Minibinder design against a reverse transcriptase-like protein

The target was a reverse transcriptase-like protein from Terrabacteria group bacterium ANGP1, and the sequence used may be a single domain of it.

Target sequence: MNAATLHAYVAAAEPASGRMGTGIVFTNAQGRPLRKIGRALPEGTNPGLAAFRGIVHALWTSRRLGCRRVVVHCQDREVVAQINGEDDVAEEYVGPYLEVRALLHAYRAARVEPGHQGRDDAHWLRVAHELANAAMDCEVDETVEDLPLWSTLVAERSTA

Starting 75-residue binder: MSEEEEKEYIELMKFMREKAQEFAKKEPSKETLKEVMKFYKELKKKFKNSGFDAIIDYFFYYLYEYLKERLKKQQ

Backbone model:
């Protein structure tokens, strides 16, 4: 039985006049990178919604793999506080909020944390932020980079 | 999950999110809570034995709790 924890690092792009972006970096428990995702979001998407969408995407992706344990690290501390019941959920975020809460229950152990909880957090959150910024200008809506350990993980989960 | 199940999940979640936003825009009331429970029961019936039971249960658990908390604050 593999009880390894998957880590996801989620960031929104800097607000700009064009499209919005979200970026995700997946790592294993040892901090080794597995997958990097950049997604463009519609013009007018605010950074909070972008962060929510990125968290949903991260939870959905790791659920499809059959991962039992996940920690999502999110740059947007206000979004994290809303998810964790520390702040009231803004009305505009209710839908994505409920999706996050429901997806968290699909895991044996899942949580969403504010960034800066560990030394590696700063590095991977910066990379996610860079992916988010780059995604705003891409010709395609989504860019995915699978690193070598991702293929190994996918193969292991497919046989489980 | 199969490609067909994934597509069904995405559509279900979109539908639930949209309905949740509709409920959230209404004035908090016991009548709204009853409407949520009615919708939840109808959705469970439609997706009986679909593999989505747990996700629907948790989604509506948190929706109900969110609206209940707002009702407490509005009174």
């Amino acid at each position: 039985m593999n009880a390894a924890t998957l880590h996801a690092y989620v960031a929104a792009a800097e607000p700009a006049s064009g499209r919005m972006g979200t970026g995700i970096v997946f790592t294993n428990a040892q901090g080794r990178p597995l997958r990097k995702i950049g997604r463009a979001l519609p013009e007018g998407t605010n950074p909070g919604l972008a962060a929510f969408r990125g968290i949903v995407h991260a939870l959905w992706t790791s659920r499809r793999l059959g991962c039992r344990r996940v920690v999502v690290h999110c740059q947007d501390r206000e979004v994290v506080a809303q998810i964790n019941g520390e702040d009231d959920v803004a009305e505009e975020y209710v839908g994505p909020y409920l999706e996050v809460r429901a997806l968290l229950h699909a895991y044996r152990a899942a949580r969403v944390e504010p960034g800066h909880q560990g030394r590696d957090d700063a590095h991977w959150l910066r990379v996610a932020h860079e992916l988010a910024n780059a995604a705003m200008d891409c010709e395609v809506d989504e860019t995915v980079e699978d690193l070598p350990l991702w293929s190994t993980l996918v193969a292991e989960r497919s046989t489980a | 999950m199969s490609e067909e199940e994934e597509k069904e999940y995405i559509e279900l979640m979109k539908f639930m999110r949209e309905k949740a936003q509709e409920f959230a825009k209404k004035e908090p009331s016991k009548e709204t809570l009853k409407e949520v429970m009615k919708f939840y029961k109808e959705l469970k019936k439609k997706f009986k034995n679909s593999g989505f039971d747990a996700i629907i249960d948790y989604f509506f658990y948190y929706l109900y709790e969110y609206l209940k908390e707002r009702l407490k604050k509005q009174q």

The site was mostly helical. Target residues V94, L98, A102 and L103 formed a nonpolar strip, bordered by E99, R101 and H105, with W60 and R64 on another helix and the acidic D88 in a loop. The binder met this surface with its first and third helices.

All structures and effects on binding here were estimates from structure prediction, not measurements. Each variant was made from the best design so far, called the baseline, and compared with it. Substitutions always refer to the binder.

1. The Y9->A substitution left predicted affinity about the same, and the baseline was kept. In helix 1, alanine still touched target W60, as the tyrosine had. Binder E6 and I55 lost packing, while binder M13 reached target W60 and binder F59 reached target A102. These shifts may have offset one another, leaving the large ring dispensable.

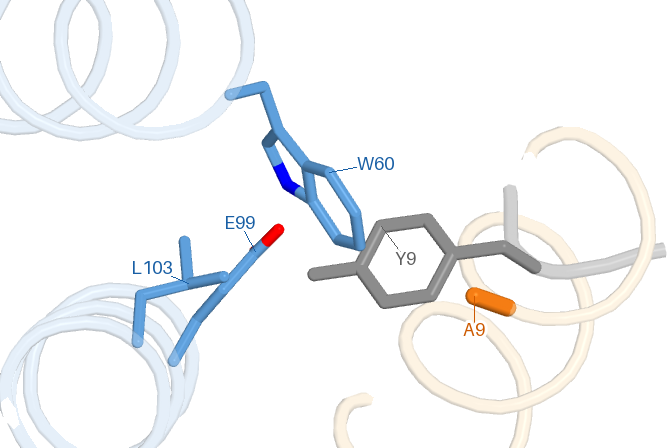
Y9->A beside target W60, E99 and L103, with the old side chain gray, the new one orange and target residues blue. Throughout, dashed lines are the polar contacts of just the one model drawn; the discussion ignores those that don't recur across predictions.

2. For M13->R, predicted affinity went down. Like the methionine, this helix 1 arginine lay against target E99, and it added a salt bridge. Binder I55 lost target A102 and L103, but that had been tolerated in variant 1. Since binder R17 already paired with target E99, another positive charge nearby may have cost more than it returned.

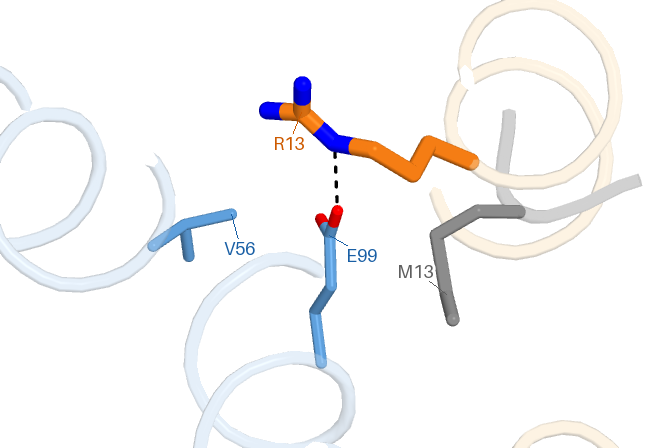
M13->R with target V56 and E99.

3. With E6->Q, the complex was expected to form about as readily, and the substitution was not adopted. Glutamine in helix 1 kept the packing against target W60 and R64 and replaced the salt bridge to R64 with a hydrogen bond. A neutral polar group of similar length apparently served as well as the charge.

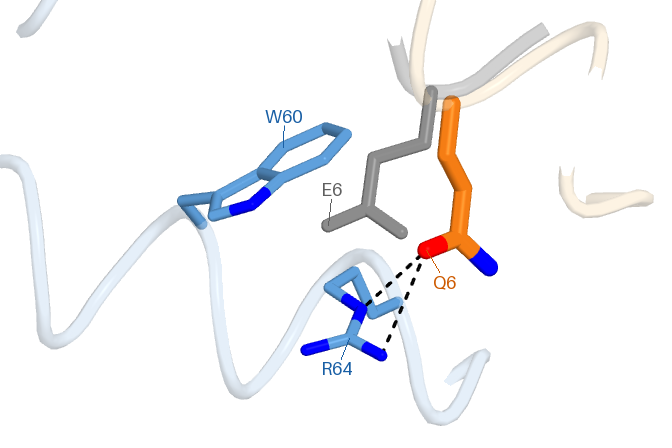
E6->Q with target W60 and R64.

4. Computationally, the binder carrying Y58->F/F59->M/L63->A bound far less favorably than the baseline. In helix 3, F58 and M59 kept their predecessors' partners and added target A106 and A102, respectively. However, the short A63 scarcely reached target L98, and binder Y62 lost its hydrogen bond to target R101. Poorer coverage of the nonpolar strip was a plausible cause, though no single substitution could be blamed.

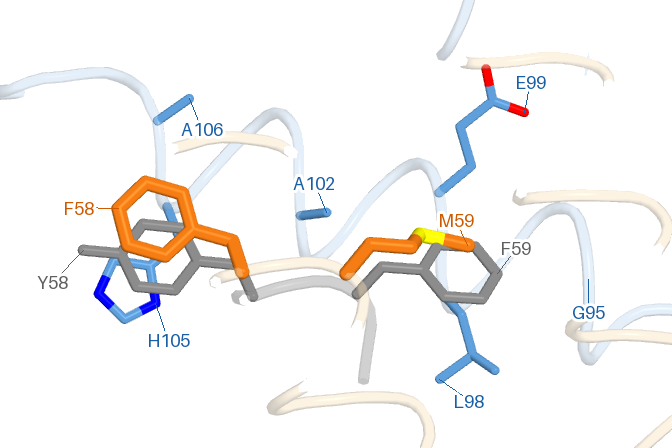
F59->M and Y58->F among target L98, E99, A102, H105 and A106.

5. In the M1->S/A24->R/L63->P variant, the modelled hold on the target was far weaker. Binder M1, A24 and L63 had rested on target W60, V94 and L98, respectively, but the variant could not be placed reliably, so its contacts were unknown. Proline may have disrupted helix 3, or the bulky arginine may have crowded target V94.

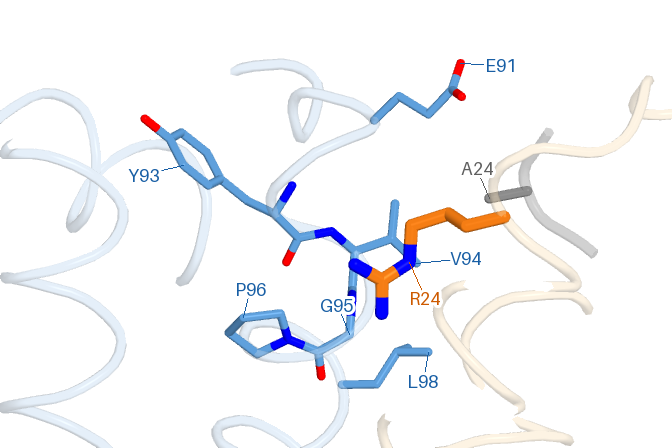
A24->R near target E91, V94 and L98, with the variant laid onto the baseline's pose.

6. In the presence of Q21->I, predicted binding appeared diminished. The helix 1 glutamine had hydrogen-bonded to the backbone of target E91, V94 and G95, whereas isoleucine made no lasting contact. A hydrocarbon side chain cannot satisfy backbone polar groups as an amide can, which probably explained the decline.

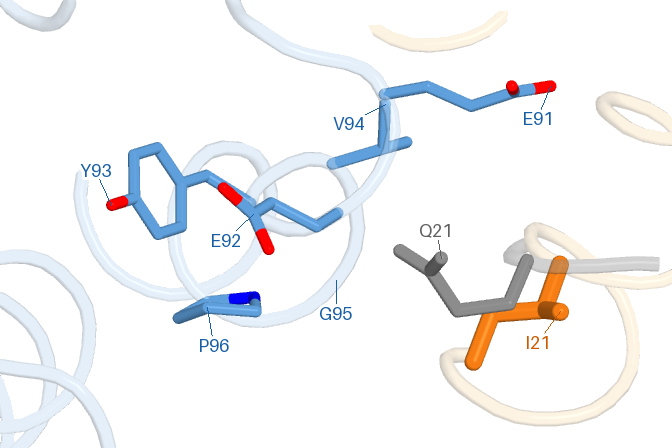
Q21->I beside the target stretch from E91 to P96.

7. The Q21->Y/F59->Y/L63->M substitutions greatly decreased predicted affinity. Binder Y21 did not replace the glutamine's bonds to the target backbone, suggesting that polarity needed a suitable shape and reach. Binder Y59 still lay against target L98 and E99, and binder M63 against target L98. The lost bonds were the visible damage, but the substitutions' shares could not be separated.

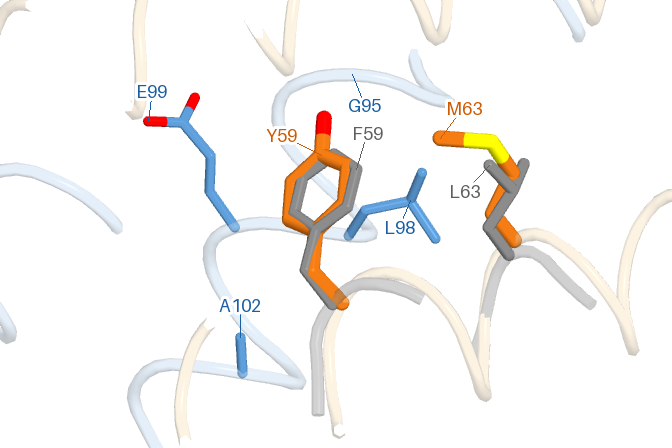
F59->Y and L63->M with target G95, L98, E99 and A102.

8. For A24->L/Y58->M/F59->Y, computed affinity fell sharply. Each new side chain kept the old target partners: V94 for position 24, A102 and H105 for 58, and L98 and E99 for 59. Yet binder Q21 lost its bonds to target E91 and V94, and binder R17 left target G95 and sat near the like-charged target R53. The altered bulk may have shifted helix 1.

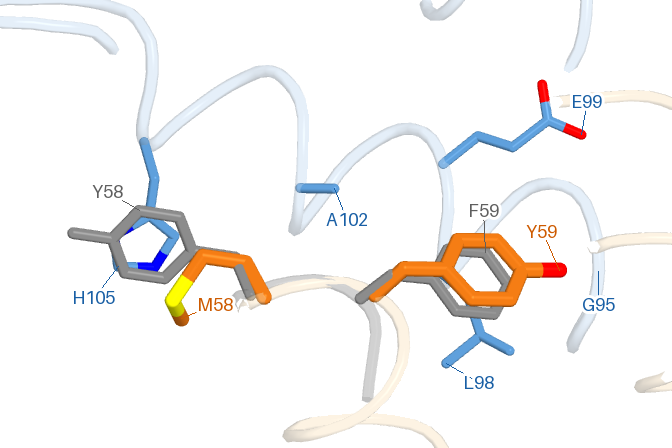
F59->Y and Y58->M with target L98, E99, A102 and H105.

9. With Y66->I, the complex was predicted to form less readily. The helix 3 tyrosine had covered target V94, while isoleucine touched target V89 and Y97 instead. Binder I55 also lost target L103. The shorter, branched side chain found new neighbors, but these apparently did not make up for the ring.

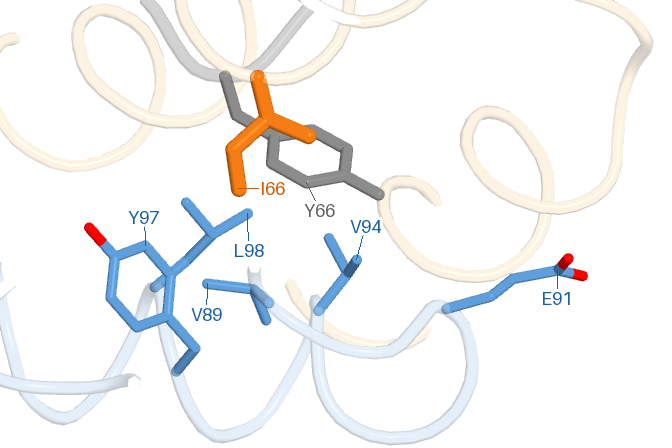
Y66->I among target V89, V94, Y97 and L98.

10. Computationally, the binder carrying K25->A bound comparably to the baseline, which remained the starting design. Both lysine and alanine at this helix 1 position only grazed target E91. Despite their opposite charges, the lysine and glutamate had formed no steady salt bridge, so there was probably little to lose.

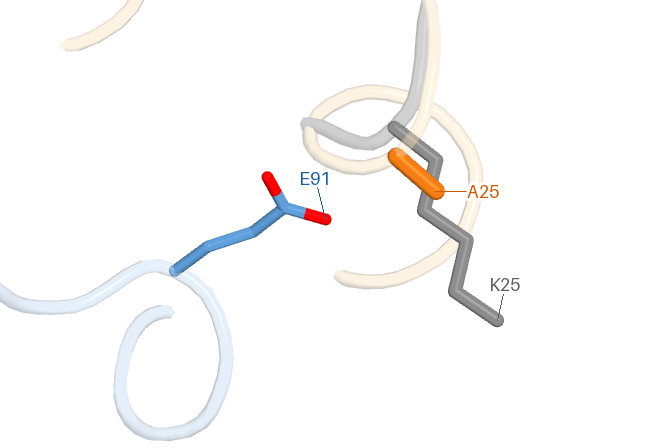
K25->A with target E91.

11. In the F59->Y variant, the predicted hold on the target was far weaker. Tyrosine kept the phenylalanine's contacts with target L98 and E99 and added target A102, while binder R17 gained target P96, so the contacts did not explain the drop. The added hydroxyl may have been crowded or buried without a partner. This substitution alone could have accounted for much of the loss in variants 7 and 8.

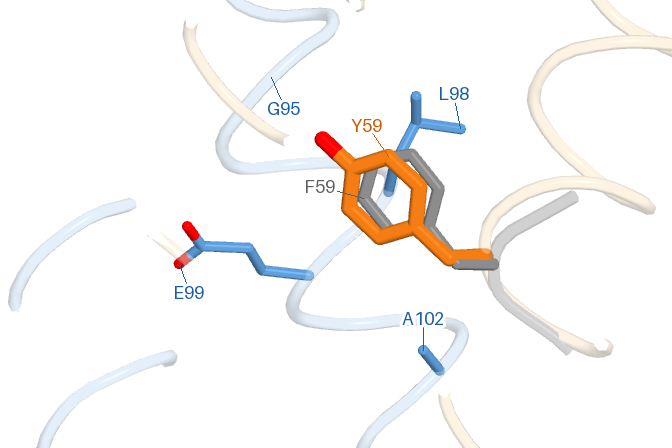
F59->Y with target G95, L98, E99 and A102.

12. In the presence of E69->K, predicted binding appeared enhanced, and this variant became the baseline. The helix 3 glutamate had made no persistent contact, whereas lysine formed a salt bridge with target D88, already a partner of binder K73. Binder Y66 also gained a hydrogen bond to the backbone of target V89. Reversing the charge probably suited this acidic loop.

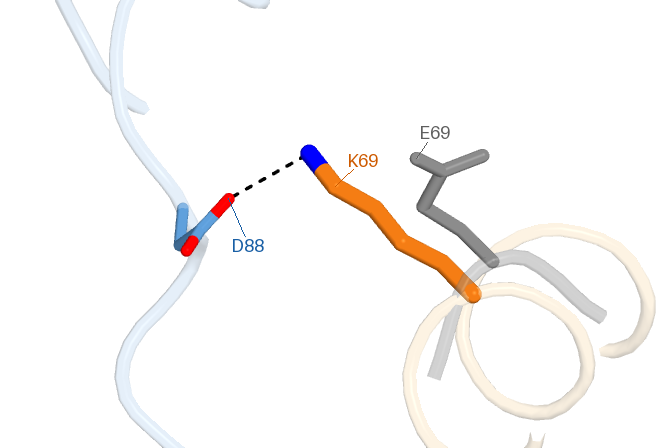
E69->K with target D88.

13. The E6->S/A20->R/R70->K substitutions greatly reduced predicted affinity, and the binder adopted a different pose. Binder E6 had engaged target W60 and R64, binder A20 had brushed target V94 and L98, and binder R70 had had no regular partner. None of the replacements held a contact. Arginine may have been too large for position 20 in helix 1, or serine too short for position 6.

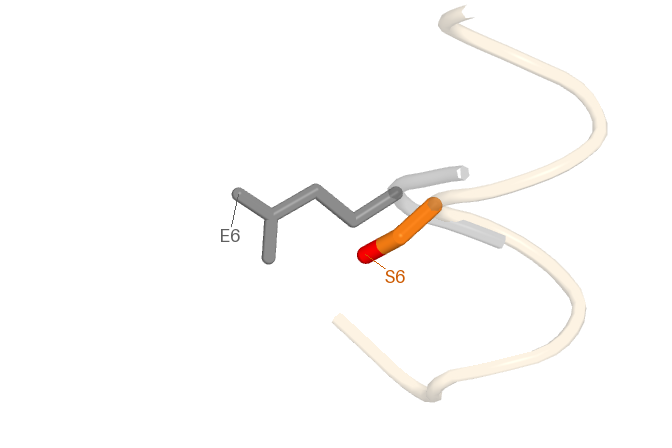
E6->S with the baseline laid onto the variant's pose and no target residue near enough to draw.

14. For F59->N, predicted affinity was lower. Asparagine only skimmed target L98, E99 and A102, giving up the ring's close packing. Among other shifts, binder R17 approached the like-charged target R53, and binder Y66 lost its bond to target V89. A small polar side chain seemed a poor match for this largely nonpolar patch.

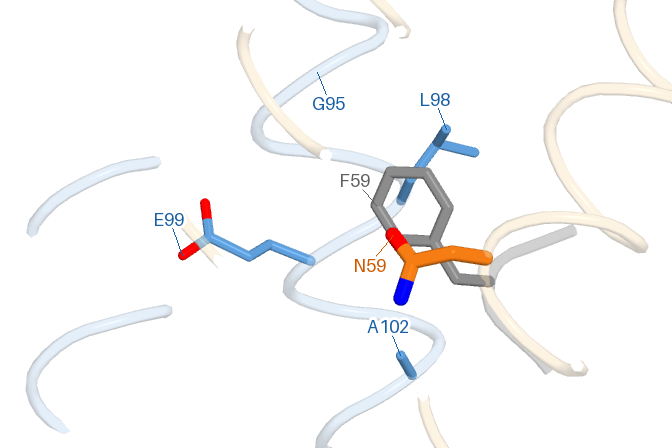
F59->N with target G95, L98, E99 and A102.

15. With E6->L/Y9->W/F59->D, the complex was expected to form far less readily, and no dependable pose emerged. Binder E6 and Y9 had flanked target W60, while binder F59 had covered target L98 and E99. Aspartate would have put a negative charge beside that glutamate, a plausible penalty, although the helix 1 substitutions may also have contributed.

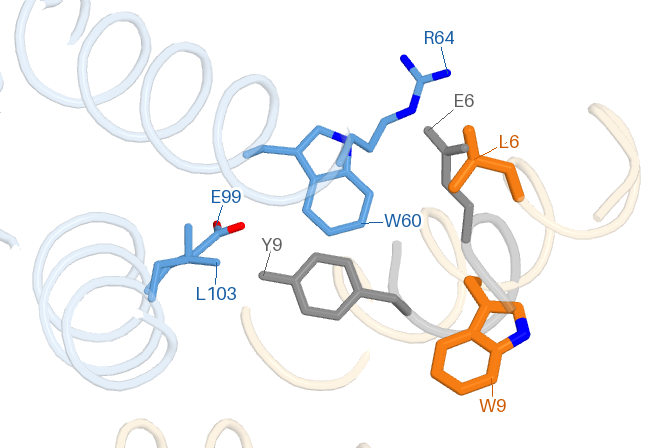
Y9->W and E6->L near target W60, R64, E99 and L103, with the variant laid onto the baseline's pose.

16. Computationally, the binder carrying I55->G/L63->Q/K69->E bound much less favorably than the baseline. Glycine gave up the isoleucine's packing on target A102 and L103 and may have loosened helix 3. Glutamine still met target L98, but set a polar group against it. Glutamate removed position 69's salt bridge to target D88, reversing variant 12. The costs of the other substitutions were not isolated.

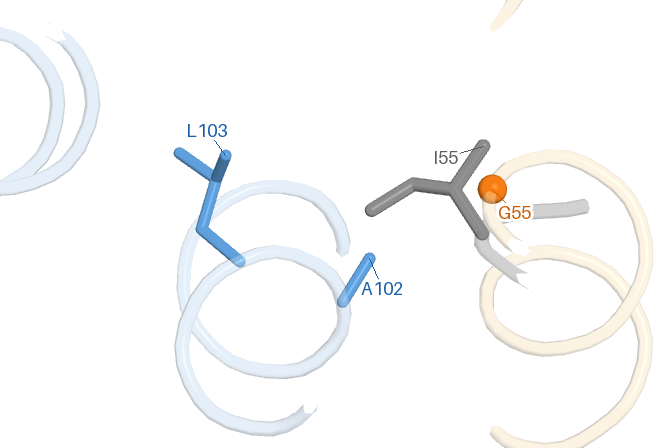
I55->G with target A102 and L103.

17. In the I10->L/M37->R/I55->F variant, the modelled hold on the target was stronger, and it became the baseline. Binder L10 reached target W60, which the isoleucine had not steadily done. Binder F55 kept target A102 and L103 and extended to target E99, while position 37 in helix 2 stayed off the interface. Binder E6 gained a hydrogen bond to target W60, though binder Y66 lost target V89. Fuller nonpolar packing was the likely benefit, but the credit belonged to the set.

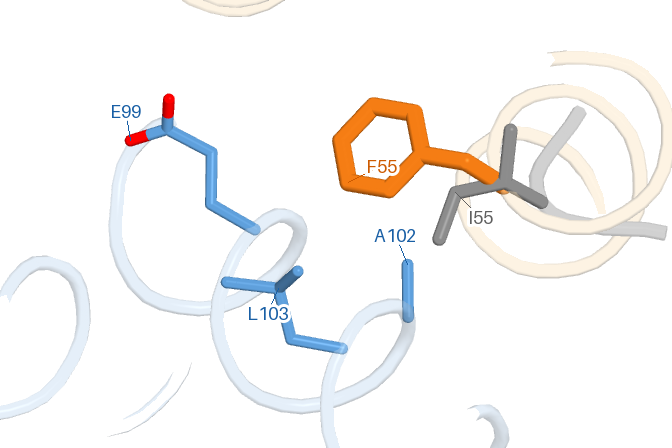
I55->F with target E99, A102 and L103.

18. In the presence of E6->L/Y58->D/L63->A, predicted binding appeared greatly diminished, and the binder's placement was too uncertain to assign contacts. Leucine could not reproduce the glutamate's polar bonds to target W60 and R64. Aspartate replaced a ring that had lain on target A102 and H105, and alanine offered less surface to target L98. Any of these may have contributed.

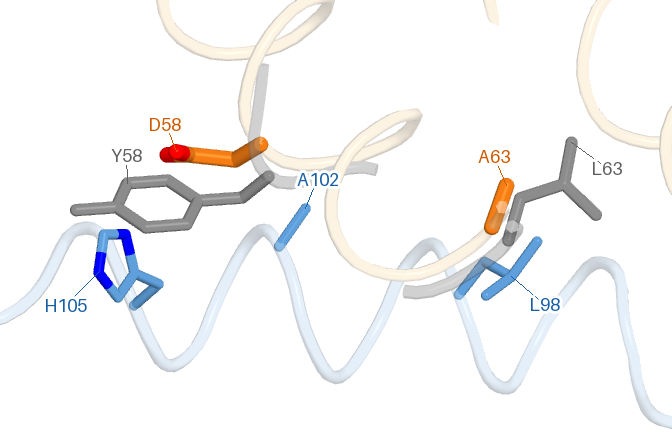
Y58->D and L63->A with target L98, A102 and H105.

The best design was variant 17, which carried I10->L/M37->R/I55->F/E69->K relative to the start. It was predicted to bind better than the starting design, and its interface was modelled with confidence.

Final sequence: MSEEEEKEYLELMKFMREKAQEFAKKEPSKETLKEVRKFYKELKKKFKNSGFDAFIDYFFYYLYEYLKKRLKKQQ

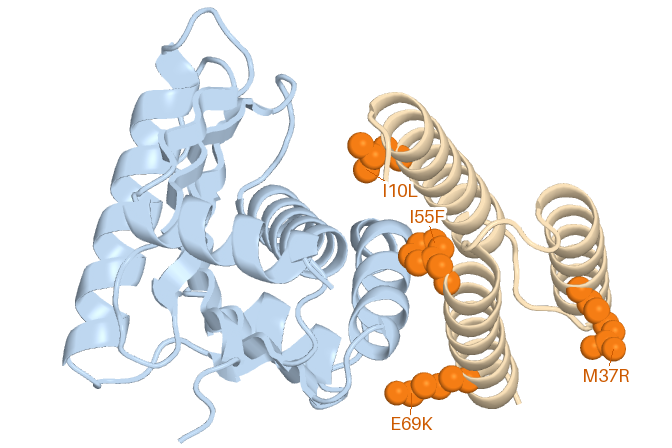
The whole final complex, with the target pale blue, the binder pale orange and side chains that differ from the start as orange spheres.

The predictions favored a nonpolar center on binder helix 3, with F55, Y58, F59, L63 and Y66 covering the target from V94 to H105, and binder Y62 hydrogen-bonding to target R101 and H105. The clearest preference was for phenylalanine at binder position 59, and tyrosine outperformed isoleucine at 66. Support for binder F55, Y58 and L63, and for binder L10 against target W60, came only from combined substitutions.

Around that center, the predictions favored glutamine at binder position 21 for the target backbone, lysine at 69 alongside binder K73 for target D88, and methionine over arginine at 13. Binder R17 paired with target E99 but was never varied. Binder position 6 accepted glutamate or glutamine, and positions 9 and 25 tolerated alanine. The predictions argued against a hydroxyl or small polar residue at binder position 59 and against losing the amide at 21. With less certainty, they also disfavored arginine at 20 and alanine, proline or glutamine at 63.